# Tuning a nanobody against a bacterial response regulator, one candidate at a time

The target is a two-component system response regulator from bacteria; the sequence shown may be one domain of it.

Target sequence: MPQSANILVIEDEEPMRVLLAAELADEGYDVVTAASGEEGLALFDAKRPDLVILDIKMAGIGGMKTLELMRERTLDVPVLLFTAYPEYKQDFNAWASDDYVVKSSDMAPLKEKIRFHLSARRNR

Starting nanobody, numbered straight along the chain rather than by an antibody scheme: QVQLVESGGGLVQAGGSLRLSCAASGRTDSINAIGWFRQAQGKEREFVATINWNSGSTYYTNSVKGRFTISRDDATNTVYLQMNSLKPEDTAIYYCAAKVPRFGGGFFRVSGYDYWGQGTQVTVSS

The two are predicted to dock like this:
């Protein structure tokens, strides 16, 4: 199902960034990674991805400001928040993301939500 | 529960302005966003604008940026959509909708909203 979809992963921790890139490439996605919100926005501007995975807790401008700036550019690209901190649920509902996934060793929930949001985008 | 009543629709010439109102009542302290959607004849309901109830942040679909402004009046629990420089393609039934805090749907999709008004017609003549 996911054919050549471009995913932008914004995650400041290299081990997690490498893991996500590998796991999603195995699913058939074209994955581009960024280590910061600033780098992520530059890549977003250079080539619009089909979906963004965004870590909330990052240094620099942080995940929430990165999300805000992406939404100023377009509302069409799904953004999935990906965090180790489940307490952000209330902040999640106040922010302009499409979904929320808690980081764990089980990548199946993230992969399921990626498929859902890519499919829903195609069926608009 | 939450009840929404739209008003302010009507017929206007291209280039004109209208202000839509959405009066919210009931359990409004649980609302996370109020937004506007529209449905042109023969088309699907589409996102227009929304305002985040907690932060006050506003979002607009690209075709209305710079022409439409969403705002709120906390004293009256009313959300407004000021529509300027109207075009014939803005003709549609306009619905206001309210989102409660829940997982899924986001702020920019019909599926993210839980309560809906009955709609108000906006017709823009050439």
């Amino acid at each position: 199902m996911p054919q050549s979809a471009n995913i932008l992963v914004i995650e400041d921790e290299e081990p997690m960034r490498v893991l996500l890139a590998a796991e999603l490439a195995d699913e058939g996605y074209d994955v581009v990674t960024a280590a910061s919100g600033e780098e992520g926005l530059a890549l977003f501007d250079a080539k619009r991805p089909d979906l963004v995975i965004l870590d909330i807790k990052m240094a620099g401008i942080g995940g929430m400001k990165t999300l805000e700036l992406m939404r100023e550019r377009t509302l069409d690209v799904p953004v999935l928040l990906f965090t180790a901190y489940p307490e952000y649920k209330q902040d999640f509902n106040a922010w302009a993301s499409d979904d929320y996934v808690v980081k764990s060793s089980d990548m199946a929930p993230l992969k399921e939500k990626i498929r859902f949001h890519l499919s829903a985008r195609r069926n608009r | 529960q939450v009840q929404l009543v739209e008003s302010g629709g009507g017929l206007v010439q291209a280039g004109g302005s209208l202000r839509l109102s959405c009066a919210a009542s009931g359990r409004t302290d649980s609302i996370n966003a109020i937004g506007w959607f529209r449905q042109a004849q023969g088309k699907e309901r589409e996102f227009v604008a929304t305002i985040n109830w907690n932060s006050g942040s506003t979002y607009y679909t690209n075709s209305v940026k710079g022409r439409f402004t969403i705002s709120r009046d906390d004293a009256t629990n009313t959300v407004y959509l000021q529509m300027n420089s109207l075009k014939p393609e803005d003709t549609a039934i306009y619905y206001c909708a309210a989102k409660v805090p829940r997982f899924g749907g986001g702020f920019f999709r019909v599926s993210g909203y839980d309560y809906w008004g009955q709609g108000t017609q906006v017709t823009v003549s050439s």

All structures and binding changes below are computed by a model; none has been measured.

## 1. p.Asn52Ser + p.Arg109Ser

This candidate makes two replacements, one in CDR2 (Asn52) and one in CDR3 (Arg109). Predicted affinity is lower than for the starting design, which stays the current lead. In the lead, binder Arg109 forms a salt bridge with target Asp98 and its side chain hydrogen-bonds to the backbone of Leu75, though it also sits near the like-charged Arg71. Asn52 only grazes Asn93 and Ala94. The model gives no reliable placement for either serine. Losing the positive charge opposite Asp98 is a plausible cause, but the two replacements are not separated.

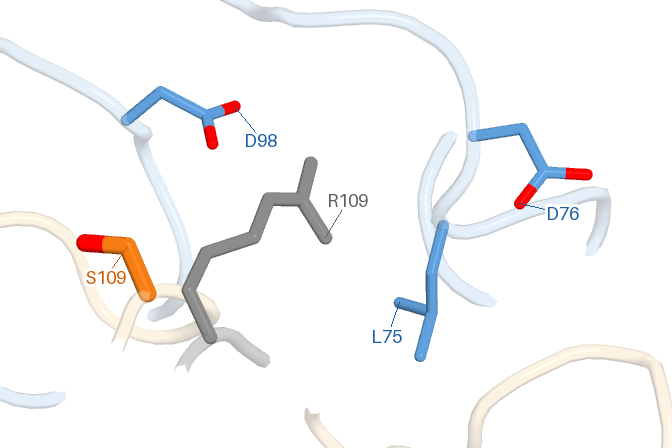
Close-up of p.Arg109Ser near target Leu75, Asp76 and Asp98, with the old side chain in gray, the new one in orange and the target's residues in blue. Only one of the repeated predictions is pictured each time, with dashes for its possible hydrogen bonds; a bond that most other predictions lack is treated as absent in the text.

## 2. p.Phe103Met + p.Phe108Arg

Both replacements are in CDR3, and together they give a far lower predicted affinity, so neither is kept. In the lead, binder Phe103 rests against target Asp99 and Tyr100, while Phe108 covers Arg71, Leu75 and Ala96. Where the new side chains go is uncertain. One likely problem is that Arg108 brings a positive charge close to the target's own Arg71, where an uncharged ring had been. The share due to Met103 can't be told.

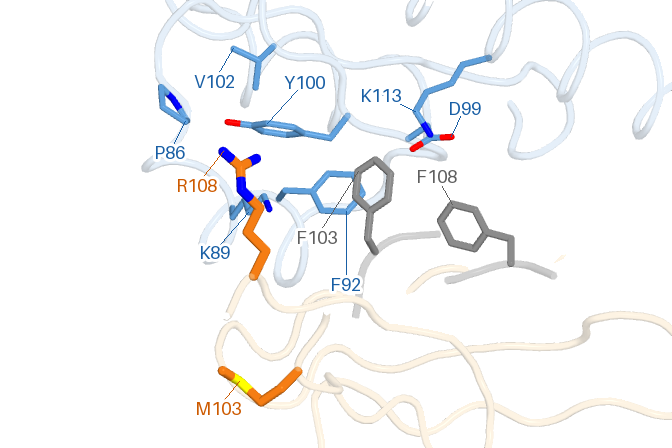
Close-up of p.Phe108Arg and p.Phe103Met, laid onto the earlier design's pose, with target Lys89, Asp99 and Tyr100 among the residues drawn.

## 3. p.Asn52Gly + p.Ser55Asn + p.Phe103Gly + p.Phe108Trp

Two CDR2 and two CDR3 replacements go in at once here. The result is a lower predicted affinity, and the starting design remains the current lead. Asn52 and Ser55 make only slight contact with the target beforehand, so the larger stakes are at Phe103, against Asp99 and Tyr100, and Phe108, against Arg71, Leu75 and Ala96. The new pose isn't trustworthy for any of the four. Gly103 has no side chain to replace the lost ring, which may be part of the cost. Whether Trp108 helps or hurts stays hidden.

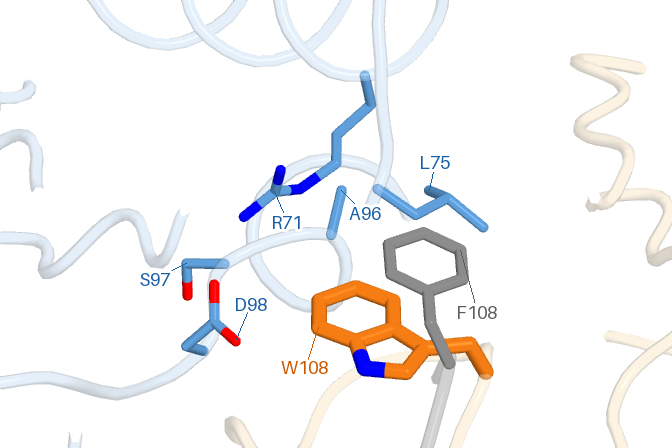
Close-up of p.Phe108Trp with target Arg71, Leu75, Ala96, Ser97 and Asp98.

## 4. p.Asn52Tyr + p.Pro101Leu

One replacement falls in CDR2 and one in CDR3. Predicted affinity is higher, so both are carried forward in a new current lead. Asn52 had only brushed Asn93 and Ala94 on the target; Tyr52 now lies against Trp95, and its side chain hydrogen-bonds to that residue's backbone. Leu101 makes no steady contact, much as Pro101 made little. Elsewhere, binder Phe103 also gains contact with Lys89. An aromatic side chain meeting target Trp95 probably contributes, though Leu101 was never tested apart from it.

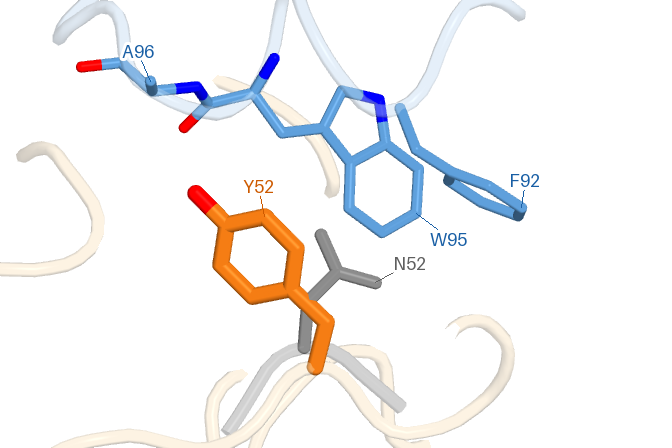
Close-up of p.Asn52Tyr, with the old binder laid onto the new pose, and target Phe92, Trp95 and Ala96.

## 5. p.Tyr52Asn + p.Ser55His

This candidate returns position 52 to asparagine and puts histidine at 55, both in CDR2. Its predicted affinity is lower than the current lead's, and Tyr52 and Ser55 stay. Asn52 still touches target Trp95 but loses the hydrogen bond to its backbone. His55 settles against Phe92, which Ser55 had hardly reached. The new contact at 55 apparently doesn't make up for what the smaller Asn52 gives away, although the pair is only tested together.

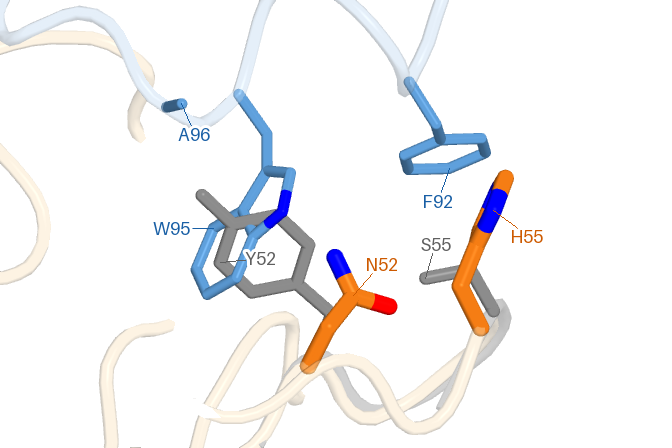
Close-up of p.Tyr52Asn and p.Ser55His with target Phe92, Trp95 and Ala96.

## 6. p.Phe107Leu + p.Arg109Asp

Two CDR3 residues change, and predicted affinity is far lower; the current lead is unchanged. Before the swap, binder Phe107 lies against target Trp95, and Arg109 holds its salt bridge with Asp98, hydrogen-bonds to the backbone of Leu75 and touches Asp76. The new arrangement can't be placed with confidence. Asp109 would put a negative charge where a positive one had faced the acidic Asp98, a likely source of much of the loss. Leu107 may add to it.

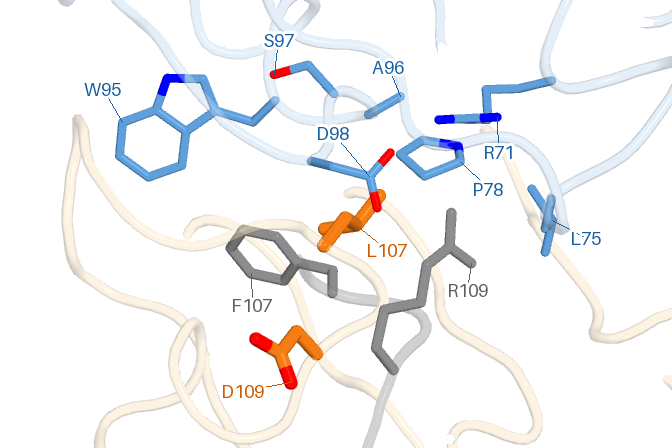
Close-up of p.Arg109Asp and p.Phe107Leu, with target Arg71, Leu75, Trp95 and Asp98 among the residues drawn.

## 7. p.Asn32Tyr + p.Tyr52Asn + p.Ser55His + p.Phe107Ala

The CDR2 pair from candidate 5 returns, now joined by Tyr32 in CDR1 and Ala107 in CDR3. This time predicted affinity is higher, and all four replacements enter the current lead. Tyr32, Asn52 and Ala107 all touch target Trp95, and His55 rests on Phe92. Binder Thr50 and Tyr59 gain contact with Trp95, and Ser57 gains a hydrogen bond to it, while Gly106 loses its backbone pairing with Asp98. Since the CDR2 pair alone did worse, the gain depends on Tyr32, Ala107 or both; more aromatic surface for Trp95 may be one reason.

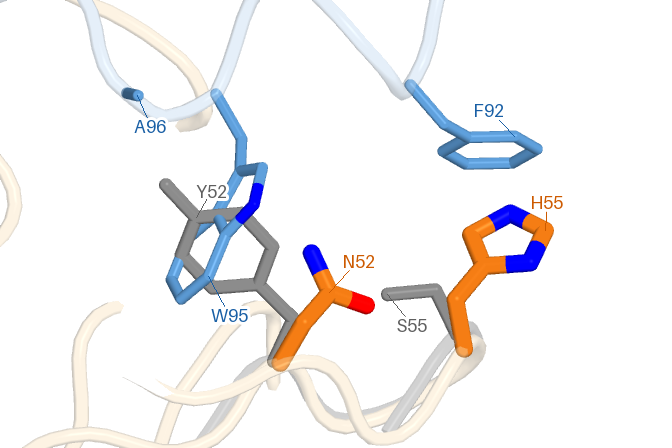
Close-up of p.Tyr52Asn and p.Ser55His with target Phe92, Trp95 and Ala96.

## 8. p.Asn54Gly + p.Phe108Ile + p.Arg109Ser + p.Ser111Gly

One CDR2 and three CDR3 residues are replaced. Far lower predicted affinity follows, and none of them is kept. The lead's Arg109 bridges to target Asp98 and also hydrogen-bonds to the backbones of Leu75 and Val77. Phe108 covers Arg71, Leu75 and Ala96, and Ser111 hydrogen-bonds to Arg124; Asn54 has no steady contact. None of the new residues has a dependable position. Loss of Arg109's charge again fits the result, but three other replacements cloud the reading.

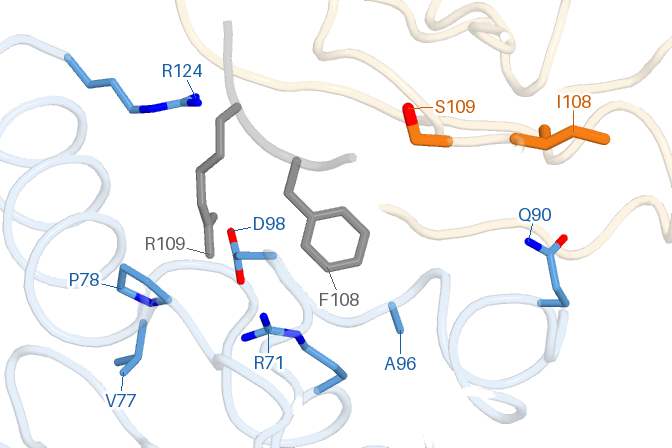
Close-up of p.Arg109Ser and p.Phe108Ile, laid onto the earlier design's pose, with target Arg71, Ala96, Asp98 and Arg124 among the residues drawn.

## 9. p.Gly105Leu + p.Phe108Asn

Both replacements sit in CDR3. The model predicts far lower affinity, leaving the current lead in place. There, Gly105 pairs backbone to backbone with target Asp98, and Phe108 lies on Arg71, Leu75 and Ala96. No new pose can be relied on. Polar Asn108 is a poorer match than phenylalanine for the nonpolar Leu75 and Ala96, which may explain part of the drop. Leu105 adds bulk beside a backbone contact, and its effect isn't separated.

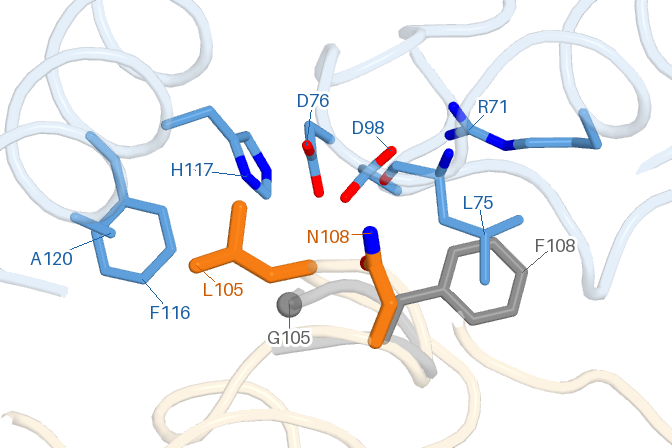
Close-up of p.Phe108Asn and p.Gly105Leu, laid onto the earlier design's pose, with target Arg71, Leu75 and Asp98 among the residues drawn.

## 10. p.Tyr59Trp + p.Gly104Asn + p.Arg109Phe + p.Gly112Ile

This candidate changes Tyr59 in CDR2 and three CDR3 positions. Predicted affinity is far lower, and the current lead stands. Tyr59 had covered target Leu75, Trp95 and Ala96; Gly104 had made a hydrogen bond through its own backbone to Asp99; Arg109 had its salt bridge with Asp98. Gly112 had no steady contact. The replacements have no reliable placement. Phe109 is large but uncharged, so it can't restore the bridge to Asp98, a probable part of the loss among four changes.

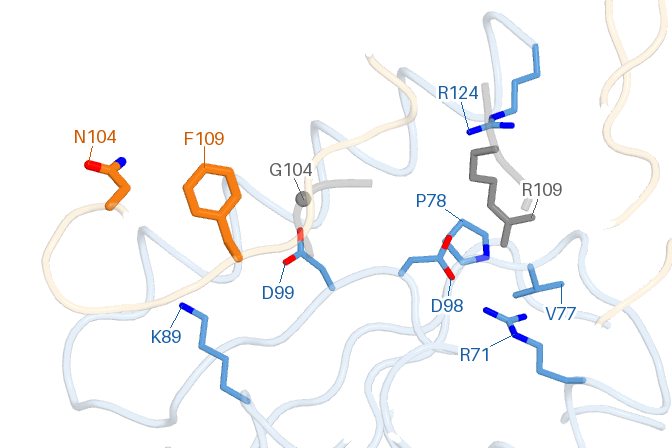
Close-up of p.Arg109Phe and p.Gly104Asn, laid onto the earlier design's pose, with target Arg71, Asp98, Asp99 and Arg124 among the residues drawn.

## 11. p.Gly106Arg + p.Phe108Leu

Two more CDR3 residues are replaced, and predicted affinity comes out far lower, so the current lead holds. Here the new contacts are visible. Arg106 forms a salt bridge with target Asp99 and hydrogen bonds with Trp95, Ser97 and Asp98, but sits near the like-charged Lys113. Leu108 keeps Arg71 and Ala96 and loses Leu75. Binder Ser57 also loses its hydrogen bond to Trp95, and Phe103 its contact with Asp99. The smaller Leu108 may cost something, but the contacts don't account for so large a drop.

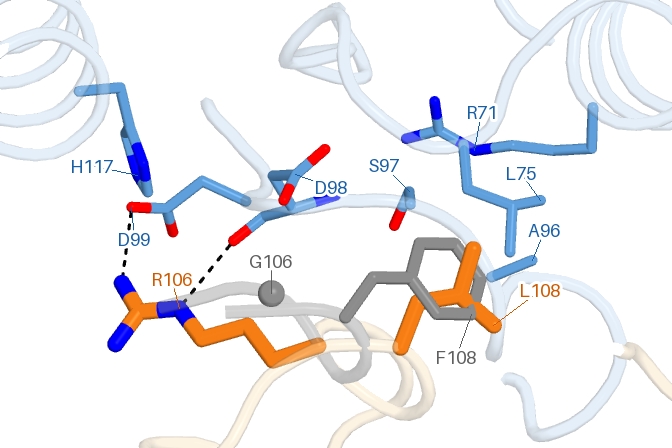
Close-up of p.Gly106Arg and p.Phe108Leu, with target Arg71, Leu75, Asp98 and Asp99 among the residues drawn.

## 12. p.Gly106Ala + p.Phe108Leu

Leu108 appears again, this time beside a much smaller replacement at CDR3 position 106. Predicted affinity is still far lower than the current lead's, and both are dropped. Gly106 had made only light contact with target Ser97, Asp98 and His117, whereas Phe108 covered Arg71, Leu75 and Ala96. The model can't settle the new side chains. Leucine's smaller, non-aromatic side chain is a reasonable suspect, being common to both candidates, but it has not been tried alone.

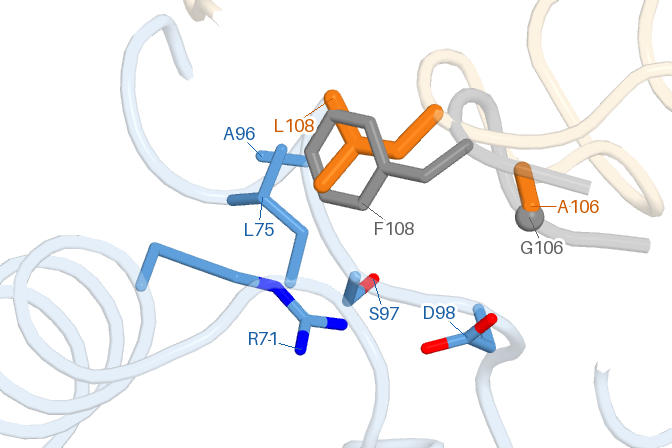
Close-up of p.Phe108Leu and p.Gly106Ala with target Arg71, Leu75, Ala96, Ser97 and Asp98.

## 13. p.Arg102Asp + p.Phe103Ile

Neighboring CDR3 residues change together. Predicted affinity is higher, and both replacements join the current lead. Arg102 had barely met target Gln90; Asp102 now forms a salt bridge with Lys89. Ile103 keeps Phe103's contacts with Lys89, Asp99 and Tyr100 and adds Ala94. Binder His55 also gains a side-chain hydrogen bond to the backbone of Phe92, and Gly106 regains its backbone pairing with Asp98. The opposite charges of Asp102 and Lys89 offer a simple explanation, with Ile103's share unresolved.

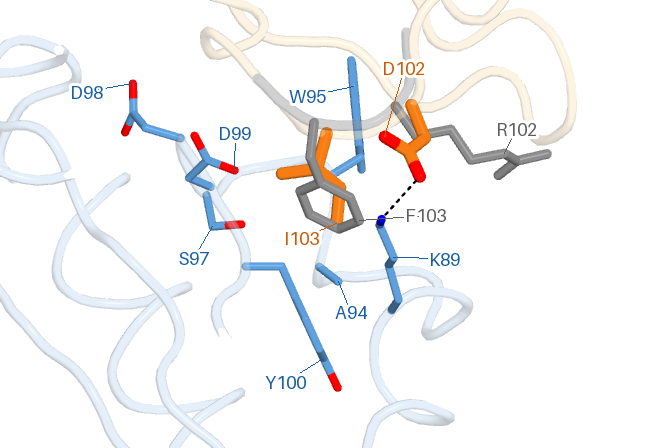
Close-up of p.Phe103Ile and p.Arg102Asp, with target Lys89, Ala94, Asp99 and Tyr100 among the residues drawn.

## 14. p.Ile51Val + p.Ser57Gly + p.Phe108Tyr + p.Arg109Glu

Two CDR2 and two CDR3 replacements are combined. The outcome is far lower predicted affinity, with the current lead retained. Ser57 had hydrogen-bonded to target Trp95, Phe108 had covered Arg71, Leu75 and Ala96, and Arg109 had bridged to Asp98; Ile51 made little contact. No new position is dependable. Glu109 would set like charge against Asp98, probably a serious fault. Tyr108 remains aromatic, but its own effect can't be read here.

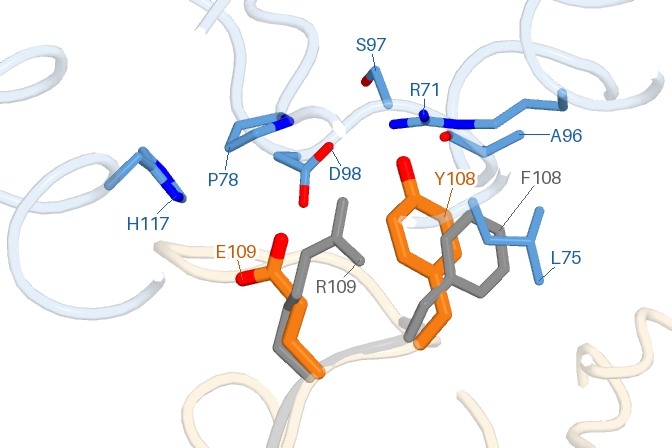
Close-up of p.Arg109Glu and p.Phe108Tyr, laid onto the earlier design's pose, with target Arg71, Leu75, Ala96 and Asp98 among the residues drawn.

## 15. p.Thr58Ile + p.Tyr59Phe + p.Asp102Ala + p.Ile103Leu

This set covers two CDR2 and two CDR3 positions, and it leaves predicted affinity far lower; nothing is carried forward. Ala102 has no steady contact, so the salt bridge with target Lys89 is gone. Leu103 keeps Lys89 but loses Ala94, Asp99 and Tyr100. Phe59 holds all of Tyr59's contacts and adds Arg71, and Ile58 still only skims Trp95. The losses at 102 and 103 therefore look the more likely cause, with uncharged Ala102 unable to pair with Lys89.

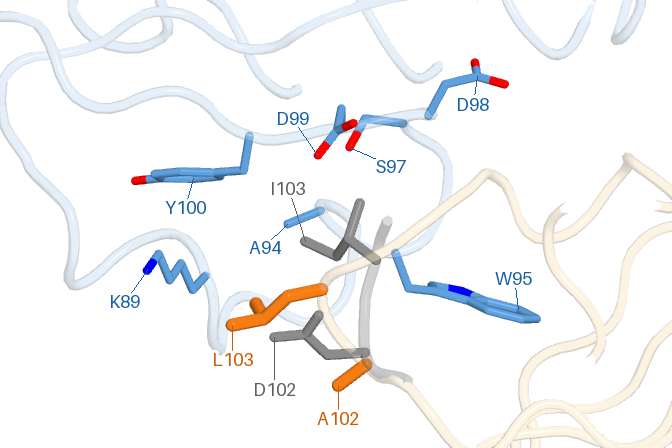
Close-up of p.Ile103Leu and p.Asp102Ala, with target Lys89, Ala94, Asp99 and Tyr100 among the residues drawn.

## 16. p.Ser57Val + p.Phe108Glu

One CDR2 and one CDR3 residue are replaced. Predicted affinity falls far below that of the current lead, which is kept. Ser57 had hydrogen-bonded to target Trp95, and Val57's side chain cannot do so. Phe108 had rested on Arg71, Leu75 and Ala96. Glu108 could in principle attract Arg71, yet it also brings charge to the nonpolar Leu75 and Ala96, which may outweigh that. The pose is unreliable, and the two effects stay mixed.

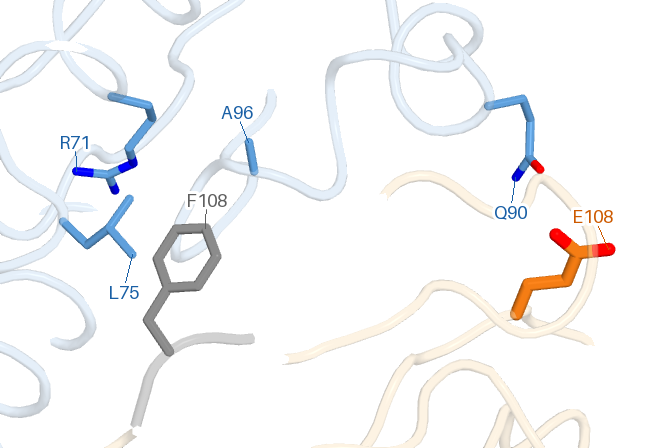
Close-up of p.Phe108Glu, laid onto the earlier design's pose, with target Arg71, Leu75, Gln90 and Ala96.

## 17. p.Tyr32Arg + p.Ile51Val

The final candidate changes Tyr32 in CDR1 and Ile51 in CDR2. Predicted affinity is far lower, so the current lead is untouched. Arg32 makes no steady contact, losing Tyr32's hold on target Trp95, while Val51 touches Trp95 as lightly as Ile51 did. Binder Asp102 also loses its salt bridge with Lys89. The missing aromatic side chain at 32 is the likelier culprit, though Val51 came with it.

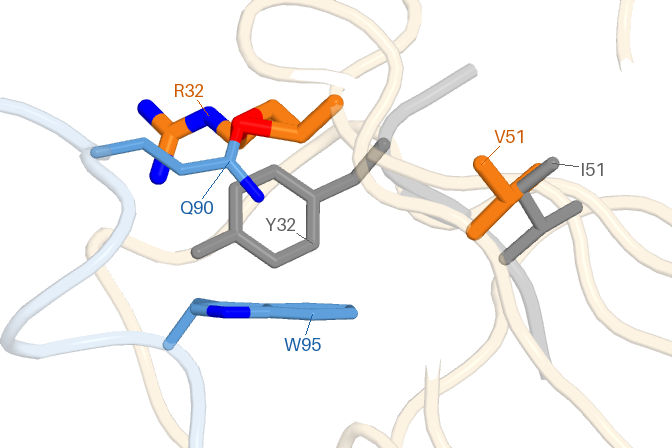
Close-up of p.Tyr32Arg and p.Ile51Val with target Gln90 and Trp95.

## The final design and what this target wants

The best design overall is the lead set by candidate 13, with far higher predicted affinity than the start. It carries Tyr32, His55, Leu101, Asp102, Ile103 and Ala107, with Asn52 as in the starting sequence.

Final sequence: QVQLVESGGGLVQAGGSLRLSCAASGRTDSIYAIGWFRQAQGKEREFVATINWNHGSTYYTNSVKGRFTISRDDATNTVYLQMNSLKPEDTAIYYCAAKVLDIGGGAFRVSGYDYWGQGTQVTVSS

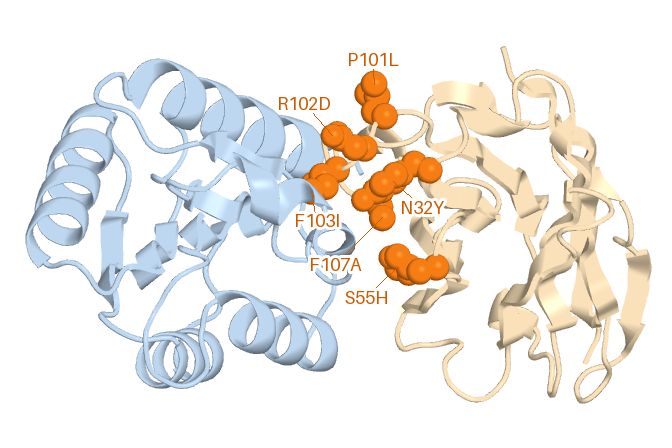
The whole final complex, with the target in pale blue, the binder in pale orange and the side chains that differ from the start as orange spheres.

The predictions favor a binder that surrounds target Trp95, holds Asp98 and pairs with Lys89. Around Trp95, they favor an aromatic Tyr32, supported by Tyr59 and a hydrogen-bonding Ser57. His55 adds contact with Phe92, but its value depends on the company it keeps: with Asn52 alone it loses, and with Tyr32 and Ala107 as well it wins.

At 109, keep arginine. Serine, aspartate, glutamate and phenylalanine all appear in losing candidates, and none can supply the positive charge facing Asp98. At 108, keep phenylalanine against Arg71, Leu75 and Ala96. Charged, polar, smaller and other aromatic replacements all come with lower predicted affinity, but always alongside other changes, so the evidence is consistent rather than clean.

At 102, an acid suits Lys89. At 103, isoleucine is the best option seen, while methionine, glycine and leucine occur only in losing combinations. Glycines 104 to 106 are best left alone, since they lie where the binder's backbone meets Asp98 and Asp99, and every candidate that alters one does far worse. Even there, a partner replacement always shares the blame, so single changes would be the most useful next test.